# Mutating a minibinder against a Bacteroidota PepSY-like protein

The target was the beta-lactamase-inhibitor-like PepSY-like domain-containing protein from Bacteroidota.

Target sequence: MKKIMLLLGVFAVSFGTVNANPGSEEVDARVLGAFKKEFATAKDITWTLAPNYYQASFVYNEQHITAYYNTVGELLGLARFVSPVDLPLALQADLKKNYQSYWISNLFEAATSEGTTYYITIEDADQSVVLKSDNARDWDQYKKVKKS

Starting binder sequence: DNDKIKRILEWLIPMAEILLRMLRRELKRQEEEGNKEEARQIRKSMRQIEEAIDEMEKMLEKLSQQ

Here is the predicted structure of the unmutated complex.
Amino acid sequence: MKKIMLLLGVFAVSFGTVNANPGSEEVDARVLGAFKKEFATAKDITWTLAPNYYQASFVYNEQHITAYYNTVGELLGLARFVSPVDLPLALQADLKKNYQSYWISNLFEAATSEGTTYYITIEDADQSVVLKSDNARDWDQYKKVKKS
Amino acid sequence: DNDKIKRILEWLIPMAEILLRMLRRELKRQEEEGNKEEARQIRKSMRQIEEAIDEMEKMLEKLSQQ
Repeated sequence: MKKIMLLLGVFAVSFGTVNANPGSEEVDARVLGAFKKEFATAKDITWTLAPNYYQASFVYNEQHITAYYNTVGELLGLARFVSPVDLPLALQADLKKNYQSYWISNLFEAATSEGTTYYITIEDADQSVVLKSDNARDWDQYKKVKKS
Repeated sequence: DNDKIKRILEWLIPMAEILLRMLRRELKRQEEEGNKEEARQIRKSMRQIEEAIDEMEKMLEKLSQQ
């Protein structure tokens, strides 16, 4: 509960959006239609409405997915939290070769019309490192955060 | 606590960056289609998200300097 409220608060402040926690009846019919066509068996669906996009957060095929639609129901992209075994094999090998002393605390895949990007957070006792991959072959350092 | 806030910011910042990439591409498409009012609204939303990312990065930096 506390994490969910913090997440929603940071999200709302960060994006300047109104989150009325709407039901499906407040979602544009074109957006809802596109969503149901692709994700018919989705569970635990939560909509967030913003001025220029709709966000759906849901569970589909045992994965937590966030989908973004424009105002007329076209899919802008997907973000999904995946496990390390779902990574392209080259990225798995790169982690094992270059970061084997770290543990993984978060991993998500973002798919857009431009391609797929991966973000992984790895940690040891002293730091947290966010790595990014746009090429599915190796990881680049995106951000490094020292632990206190 | 601060560690939980740090962890949330660590994935929320890149997720917001991905949203910016989605909107940047949508902006280009609306401009090519001549939809000036929609493009203006998208630019406004992108600016707000950029500002939010800046604030989240500042917050993460402050929490990391303790």

Every structure and every effect on binding described here was predicted by computation, not measured.

## Candidate 1: R25I

Predicted affinity rose when R25I was introduced into the starting design. Arg25, in the binder's first helix, had hydrogen-bonded to target Ser113 and rested against Glu114. Isoleucine gave up the hydrogen bond, stayed against Glu114 and also met target Thr112. Elsewhere, binder Met15 lost contact with target Phe81.

A compact hydrophobic side chain may have suited this spot because it could cover the threonine's methyl group with less loss of flexibility than arginine. This candidate became the template, the best design so far and the basis for further mutations.

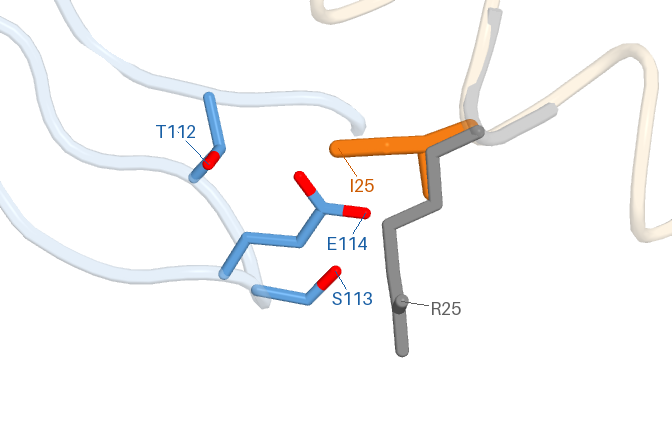
R25I beside target Thr112, Ser113 and Glu114, with the old side chain in gray, the new one in orange and target residues in blue. Only one of the repeated predictions is pictured each time, with dashes for its possible hydrogen bonds; the discussion ignores those that don't recur across predictions.

## Candidate 2: E17Q/Q66R

The pair E17Q/Q66R left predicted affinity about where it was. In the first helix, Gln17 hydrogen-bonded to target Tyr142 just as Glu17 had, so that bond did not appear to need a charge. At the binder's C-terminus, Gln66 had made a backbone hydrogen bond to target Ser148, whereas Arg66 found no lasting partner. Neither mutation was kept.

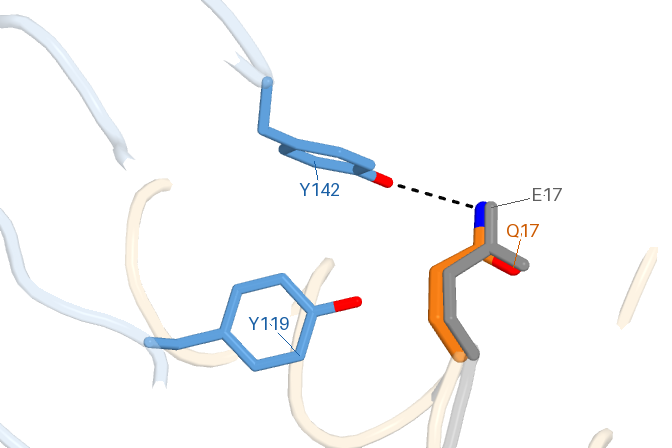
E17Q with target Tyr119 and Tyr142.

## Candidate 3: E10L

With E10L, predicted affinity increased over the template. Glu10, in the first helix, had hydrogen-bonded to target Ser128 and touched Val130, but it also lay near the negative charge of target Glu123. Leucine kept the Val130 contact and reached target Lys143 and Val145. Binder Asp3 gained hydrogen bonds to target Ser148 as binder Gln66 lost its own, and binder Lys6 bonded to the backbone of target Lys146.

Relief of charge repulsion and better cover for the valines probably outweighed the lost bond to Ser128. E10L joined R25I in the template.

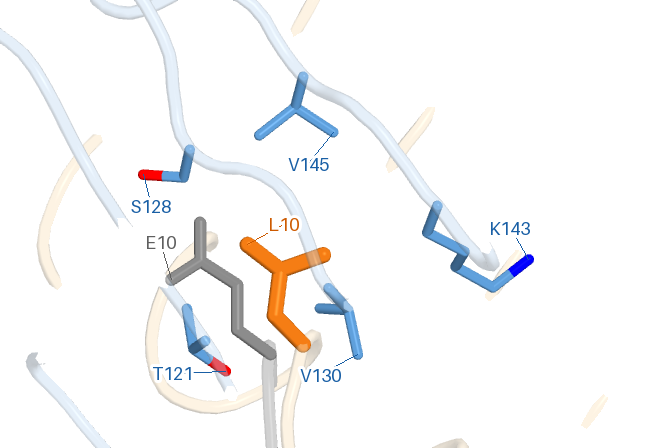
E10L among target Thr121, Ser128, Val130, Lys143 and Val145.

## Candidate 4: L12M/Q48E

L12M/Q48E made no appreciable difference to predicted affinity. Met12, in the first helix, lay against target Phe11 as leucine had, exchanging one hydrophobic contact for a similar one. In the second helix, Gln48 had made no persistent contact, and Glu48 only grazed target Ser14, Phe15 and Gly16. The template was left as it stood.

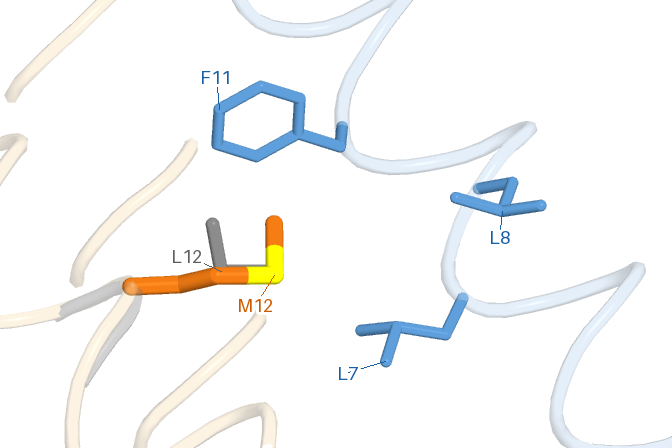
L12M near target Leu7, Leu8 and Phe11.

## Candidate 5: W11V/I18V

The double mutation W11V/I18V raised predicted affinity. Both positions lay in the first helix. Despite its size, the template's Trp11 had only brushed target Asn106 and Phe108, while Val11 settled against Asn106. Val18 kept the contacts of Ile18 with target Ala110 and Tyr119 but no longer reached Thr117. Binder Met15 regained target Phe81, and binder Met22 picked up target Leu78.

The smaller side chains may have let the helix seat better on the target's strands, although neither mutation was tested alone and the credit could not be divided. Both were carried into the template.

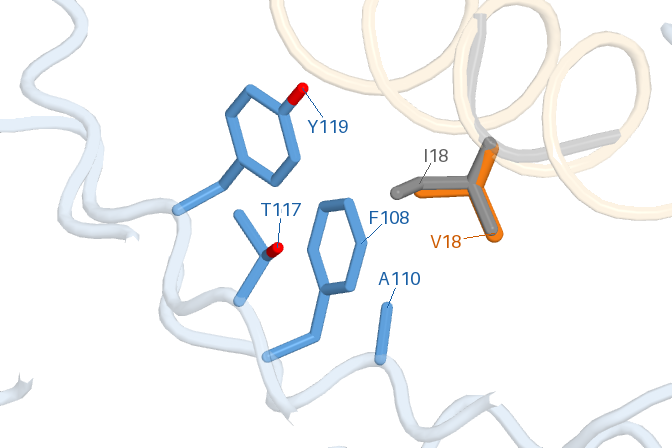
I18V with target Phe108, Ala110, Thr117 and Tyr119.

## Candidate 6: D3Q/I25L

Predicted affinity held steady with D3Q/I25L. Asp3, near the beginning of the first helix, had touched target Lys147 and hydrogen-bonded to both the backbone and side chain of Ser148. Gln3 stayed against Lys147 and bonded to that residue's backbone instead. Farther along the helix, Leu25 retained target Glu114 but lacked isoleucine's contact with Thr112. Both mutations were set aside.

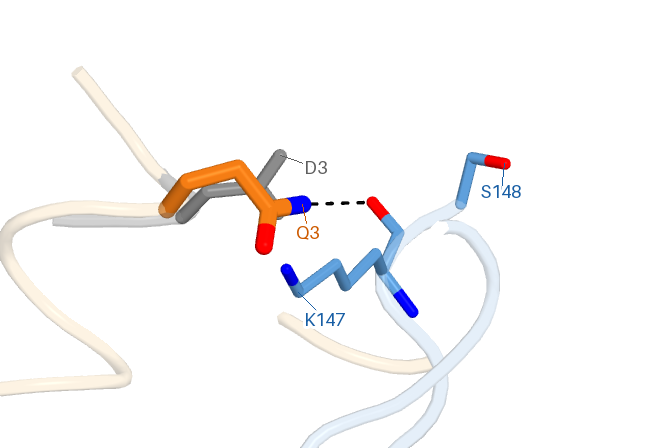
D3Q beside target Lys147 and Ser148.

## Candidate 7: D3Q

On its own, D3Q left predicted affinity essentially unchanged. Glutamine again kept contact with target Lys147 and replaced aspartate's hydrogen bonds to Ser148 with a bond to the Lys147 backbone. The target's C-terminal tail seemed to accept either polar arrangement, and the template kept Asp3.

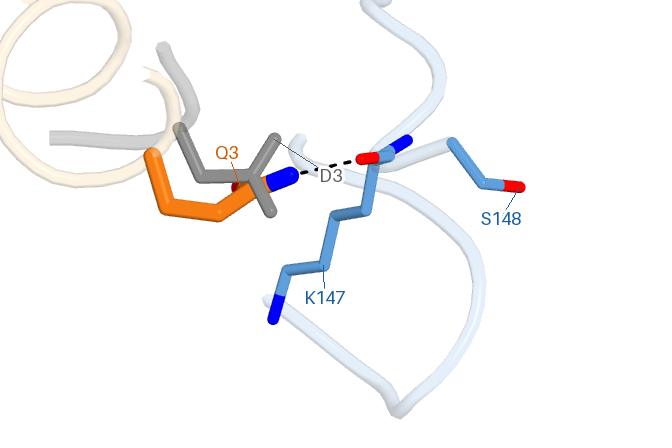
The single mutation D3Q with target Lys147 and Ser148.

## Candidate 8: P14I/R21F

Predicted affinity fell with P14I/R21F. Pro14, in the middle of the first helix, had nestled among target Phe108, Tyr119 and Tyr142. Isoleucine kept these neighbors and added Val130 and Lys143. Binder Arg21 had formed a hydrogen bond to target Thr117 and a salt bridge with Asp134, which phenylalanine exchanged for contact with Thr112.

Elsewhere, binder Glu17 gained a hydrogen bond to target Tyr142 and a salt bridge with Lys143, and binder Val18 reached target Phe108, but binder Asp3 lost its hold on the target's tail. Losing arginine's polar interactions could have been costly, or the larger residue at position 14 could have shifted the helix. The pair did not separate these explanations, and it was discarded.

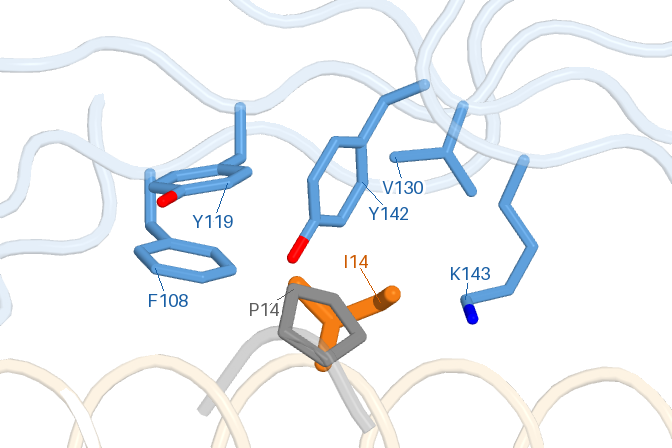
P14I among target Phe108, Tyr119, Val130, Tyr142 and Lys143.

## Candidate 9: L12A

L12A produced about the same predicted affinity as the template. Leu12 had leaned on target Phe11 from the first helix, and the much shorter alanine hardly reached the ring. Together with the earlier candidate containing Met12, this suggested that the contact contributed little. Leucine stayed.

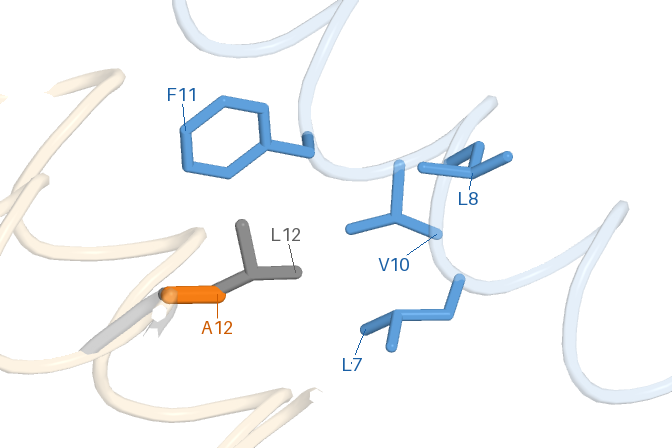
L12A near target Leu7, Leu8, Val10 and Phe11.

## Candidate 10: I49V

No clear change in predicted affinity followed I49V. Ile49, in the second helix, had touched target Phe15, while valine, shorter by a carbon, made no consistent contact. Binder Met56 gained contact with target Phe11, and binder Glu26 no longer sat near the like charge of target Glu74. These shifts may have offset the loss, or the Phe15 contact may have mattered little. The mutation was not retained.

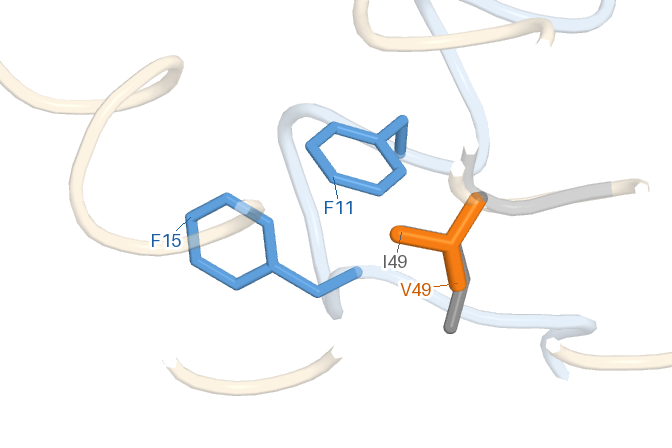
I49V with target Phe11 and Phe15.

## Candidate 11: M22I

The M22I candidate was roughly level with the template in predicted affinity. From the first helix, Met22 had spanned target Tyr68, Leu76, Gly77, Leu78 and Thr112. The shorter, branched isoleucine reached only Tyr68, Leu76 and Gly77.

Target Tyr142 lost contact with binder Pro14 but met Ile13 and hydrogen-bonded to Glu17. Binder Glu26 lost both its hydrogen bond to target Asn70 and its unfavorable closeness to Glu74. Gains and losses plausibly balanced, and the template kept methionine.

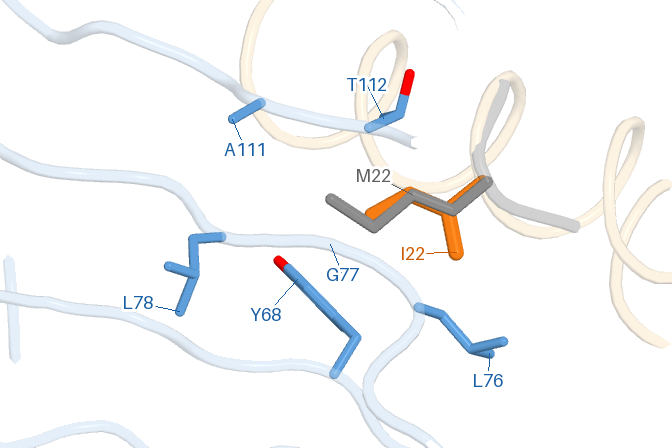
M22I among target Tyr68, Leu76, Gly77, Leu78, Ala111 and Thr112.

## Candidate 12: I25L

Tested alone, I25L had little effect on predicted affinity. Leucine again held target Glu114 without isoleucine's contact to Thr112, and binder Glu26 was no longer close to target Glu74. This suggested that the earlier gain from R25I owed more to replacing arginine with an aliphatic residue than to touching Thr112 in particular. Ile25 remained.

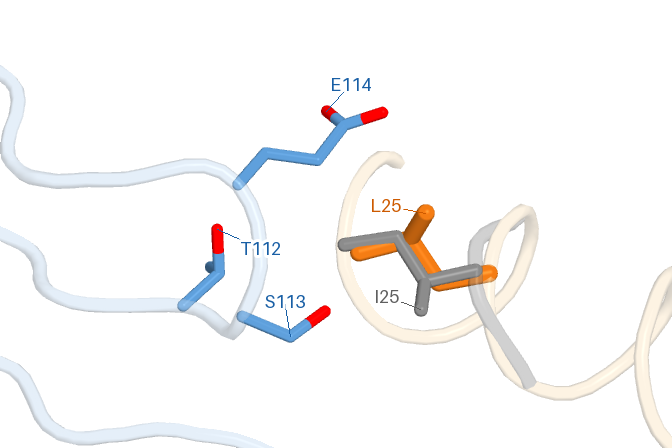
I25L beside target Thr112, Ser113 and Glu114.

## Candidate 13: K58A

Predicted affinity was much the same after K58A. Neither lysine nor alanine at this second-helix position engaged the target in any sustained way, which probably explained why removing the charge mattered so little. The template did not change.

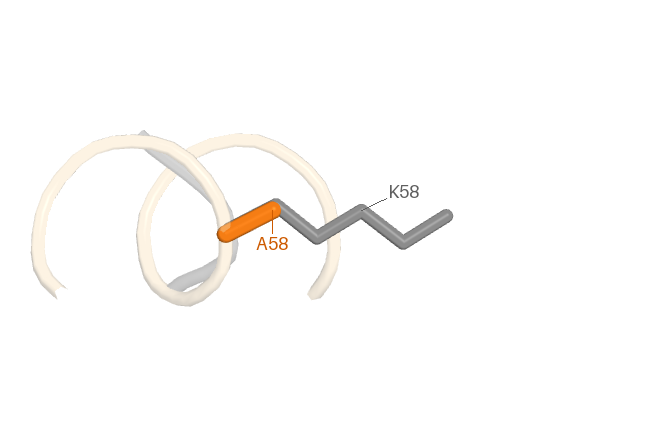
K58A, with no target residue near enough to be drawn.

## Candidate 14: D3Q/I42L

D3Q/I42L neither raised nor lowered predicted affinity appreciably. Gln3 still lay against target Lys147, but this time no hydrogen bond replaced those from Asp3 to Ser148, suggesting that they were dispensable. In the second helix, Leu42 touched target Asn52 just as its isomer isoleucine had. Neither mutation was carried forward.

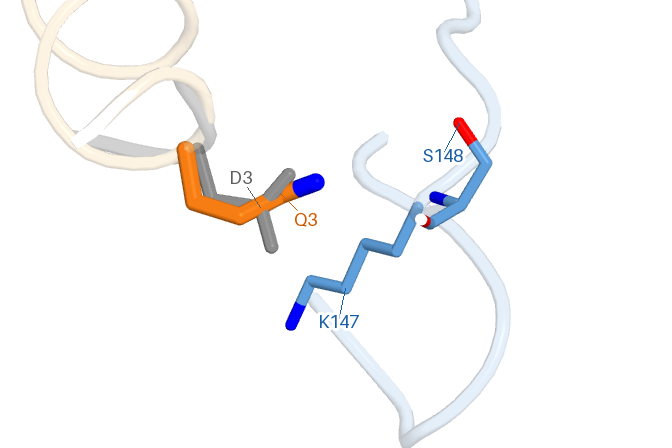
D3Q from the D3Q/I42L candidate, with target Lys147 and Ser148.

## Candidate 15: P14I/L19K

With P14I/L19K, predicted affinity decreased. Ile14 kept proline's contacts with target Phe108 and Tyr119 but traded Tyr142 for Val130. Leu19, also in the first helix, had sat against target Phe11, Tyr53 and Tyr68, and lysine left these for Phe15. Binder Val11 lost target Asn106, binder Met15 lost target Phe108, and binder Val18 moved from target Tyr119 to Tyr68. Binder Glu17 gained contact and a hydrogen bond with target Tyr142.

Placing a charge among aromatic residues may have carried a cost for shedding water. However, P14I had now appeared in both pairs that lowered predicted affinity and could equally have been responsible. The template kept Pro14 and Leu19.

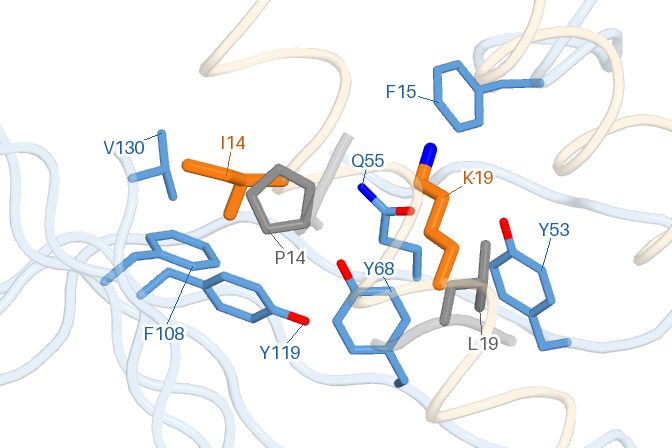
P14I/L19K with target Phe15, Tyr53, Gln55, Tyr68, Phe108, Tyr119 and Val130.

## Candidate 16: L10Y

L10Y lowered predicted affinity. Leu10 had contacted target Val130, Lys143 and Val145. Tyrosine kept the valines, lost Lys143 and extended to Thr121 and Ser128, while binder Asp3 parted from target Lys147 and Ser148.

Because the Ser128-facing ring was larger and more rigid than leucine, it may have fitted poorly and disturbed this end of the helix. The lost Ser148 bonds alone were an unlikely cause, since D3Q had given them up without a predicted penalty. Leu10 was retained.

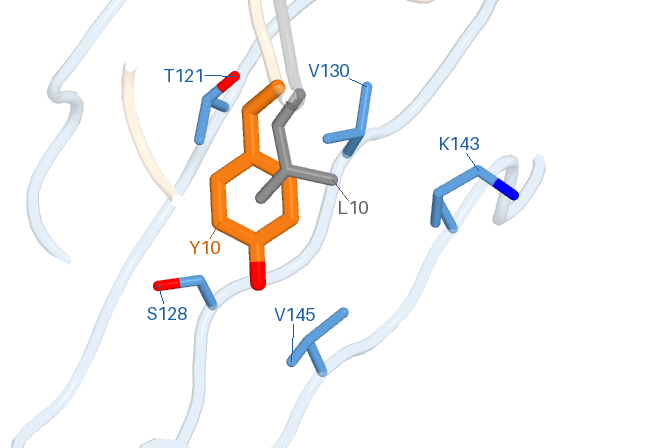
L10Y among target Thr121, Ser128, Val130, Lys143 and Val145.

## The final design: E10L/W11V/I18V/R25I

The best design overall was candidate 5, carrying E10L/W11V/I18V/R25I. Its predicted affinity was far higher than that of the starting design, and its interface was modelled with confidence.

Final binder sequence: DNDKIKRILLVLIPMAEVLLRMLRIELKRQEEEGNKEEARQIRKSMRQIEEAIDEMEKMLEKLSQQ

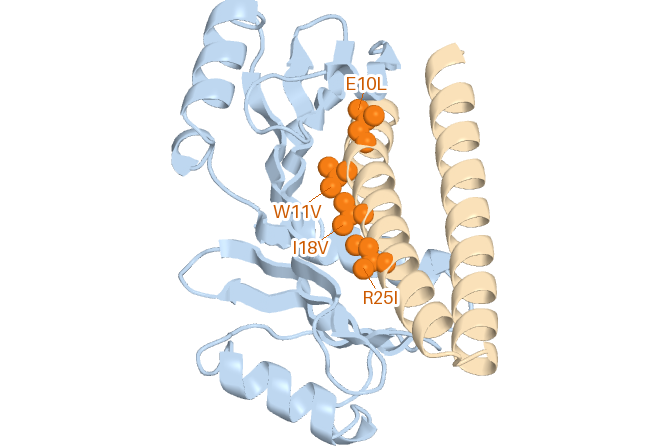
The whole final complex, with the target in pale blue, the binder in pale orange and the side chains of E10L/W11V/I18V/R25I as orange spheres.

## What this target wants from a binder

The predictions favored a first helix that presented small and medium hydrophobic side chains to the target's strands. At binder position 10, leucine suited the patch around target Val130 and Val145 better than glutamate or tyrosine. Valines at binder positions 11 and 18 were favored as a pair. Position 25 did better with an aliphatic residue than with arginine, isoleucine and leucine being comparable, and position 22 accepted methionine or isoleucine.

The favored design also kept binder Pro14 and Leu19 against the target's aromatic residues, and binder Arg21 paired with target Asp134 and Thr117. These were changed only in double mutations, so their individual importance remained uncertain. Binder positions 3, 12, 17 and 66, along with second-helix positions 42, 48, 49 and 58, tolerated the mutations tried without a predicted gain.

The predictions argued against an acidic residue or a bulky ring at binder position 10, and against combining Ile14 with either Lys19 or Phe21. On this surface they appeared to favor a snug fit over greater side-chain size or reach.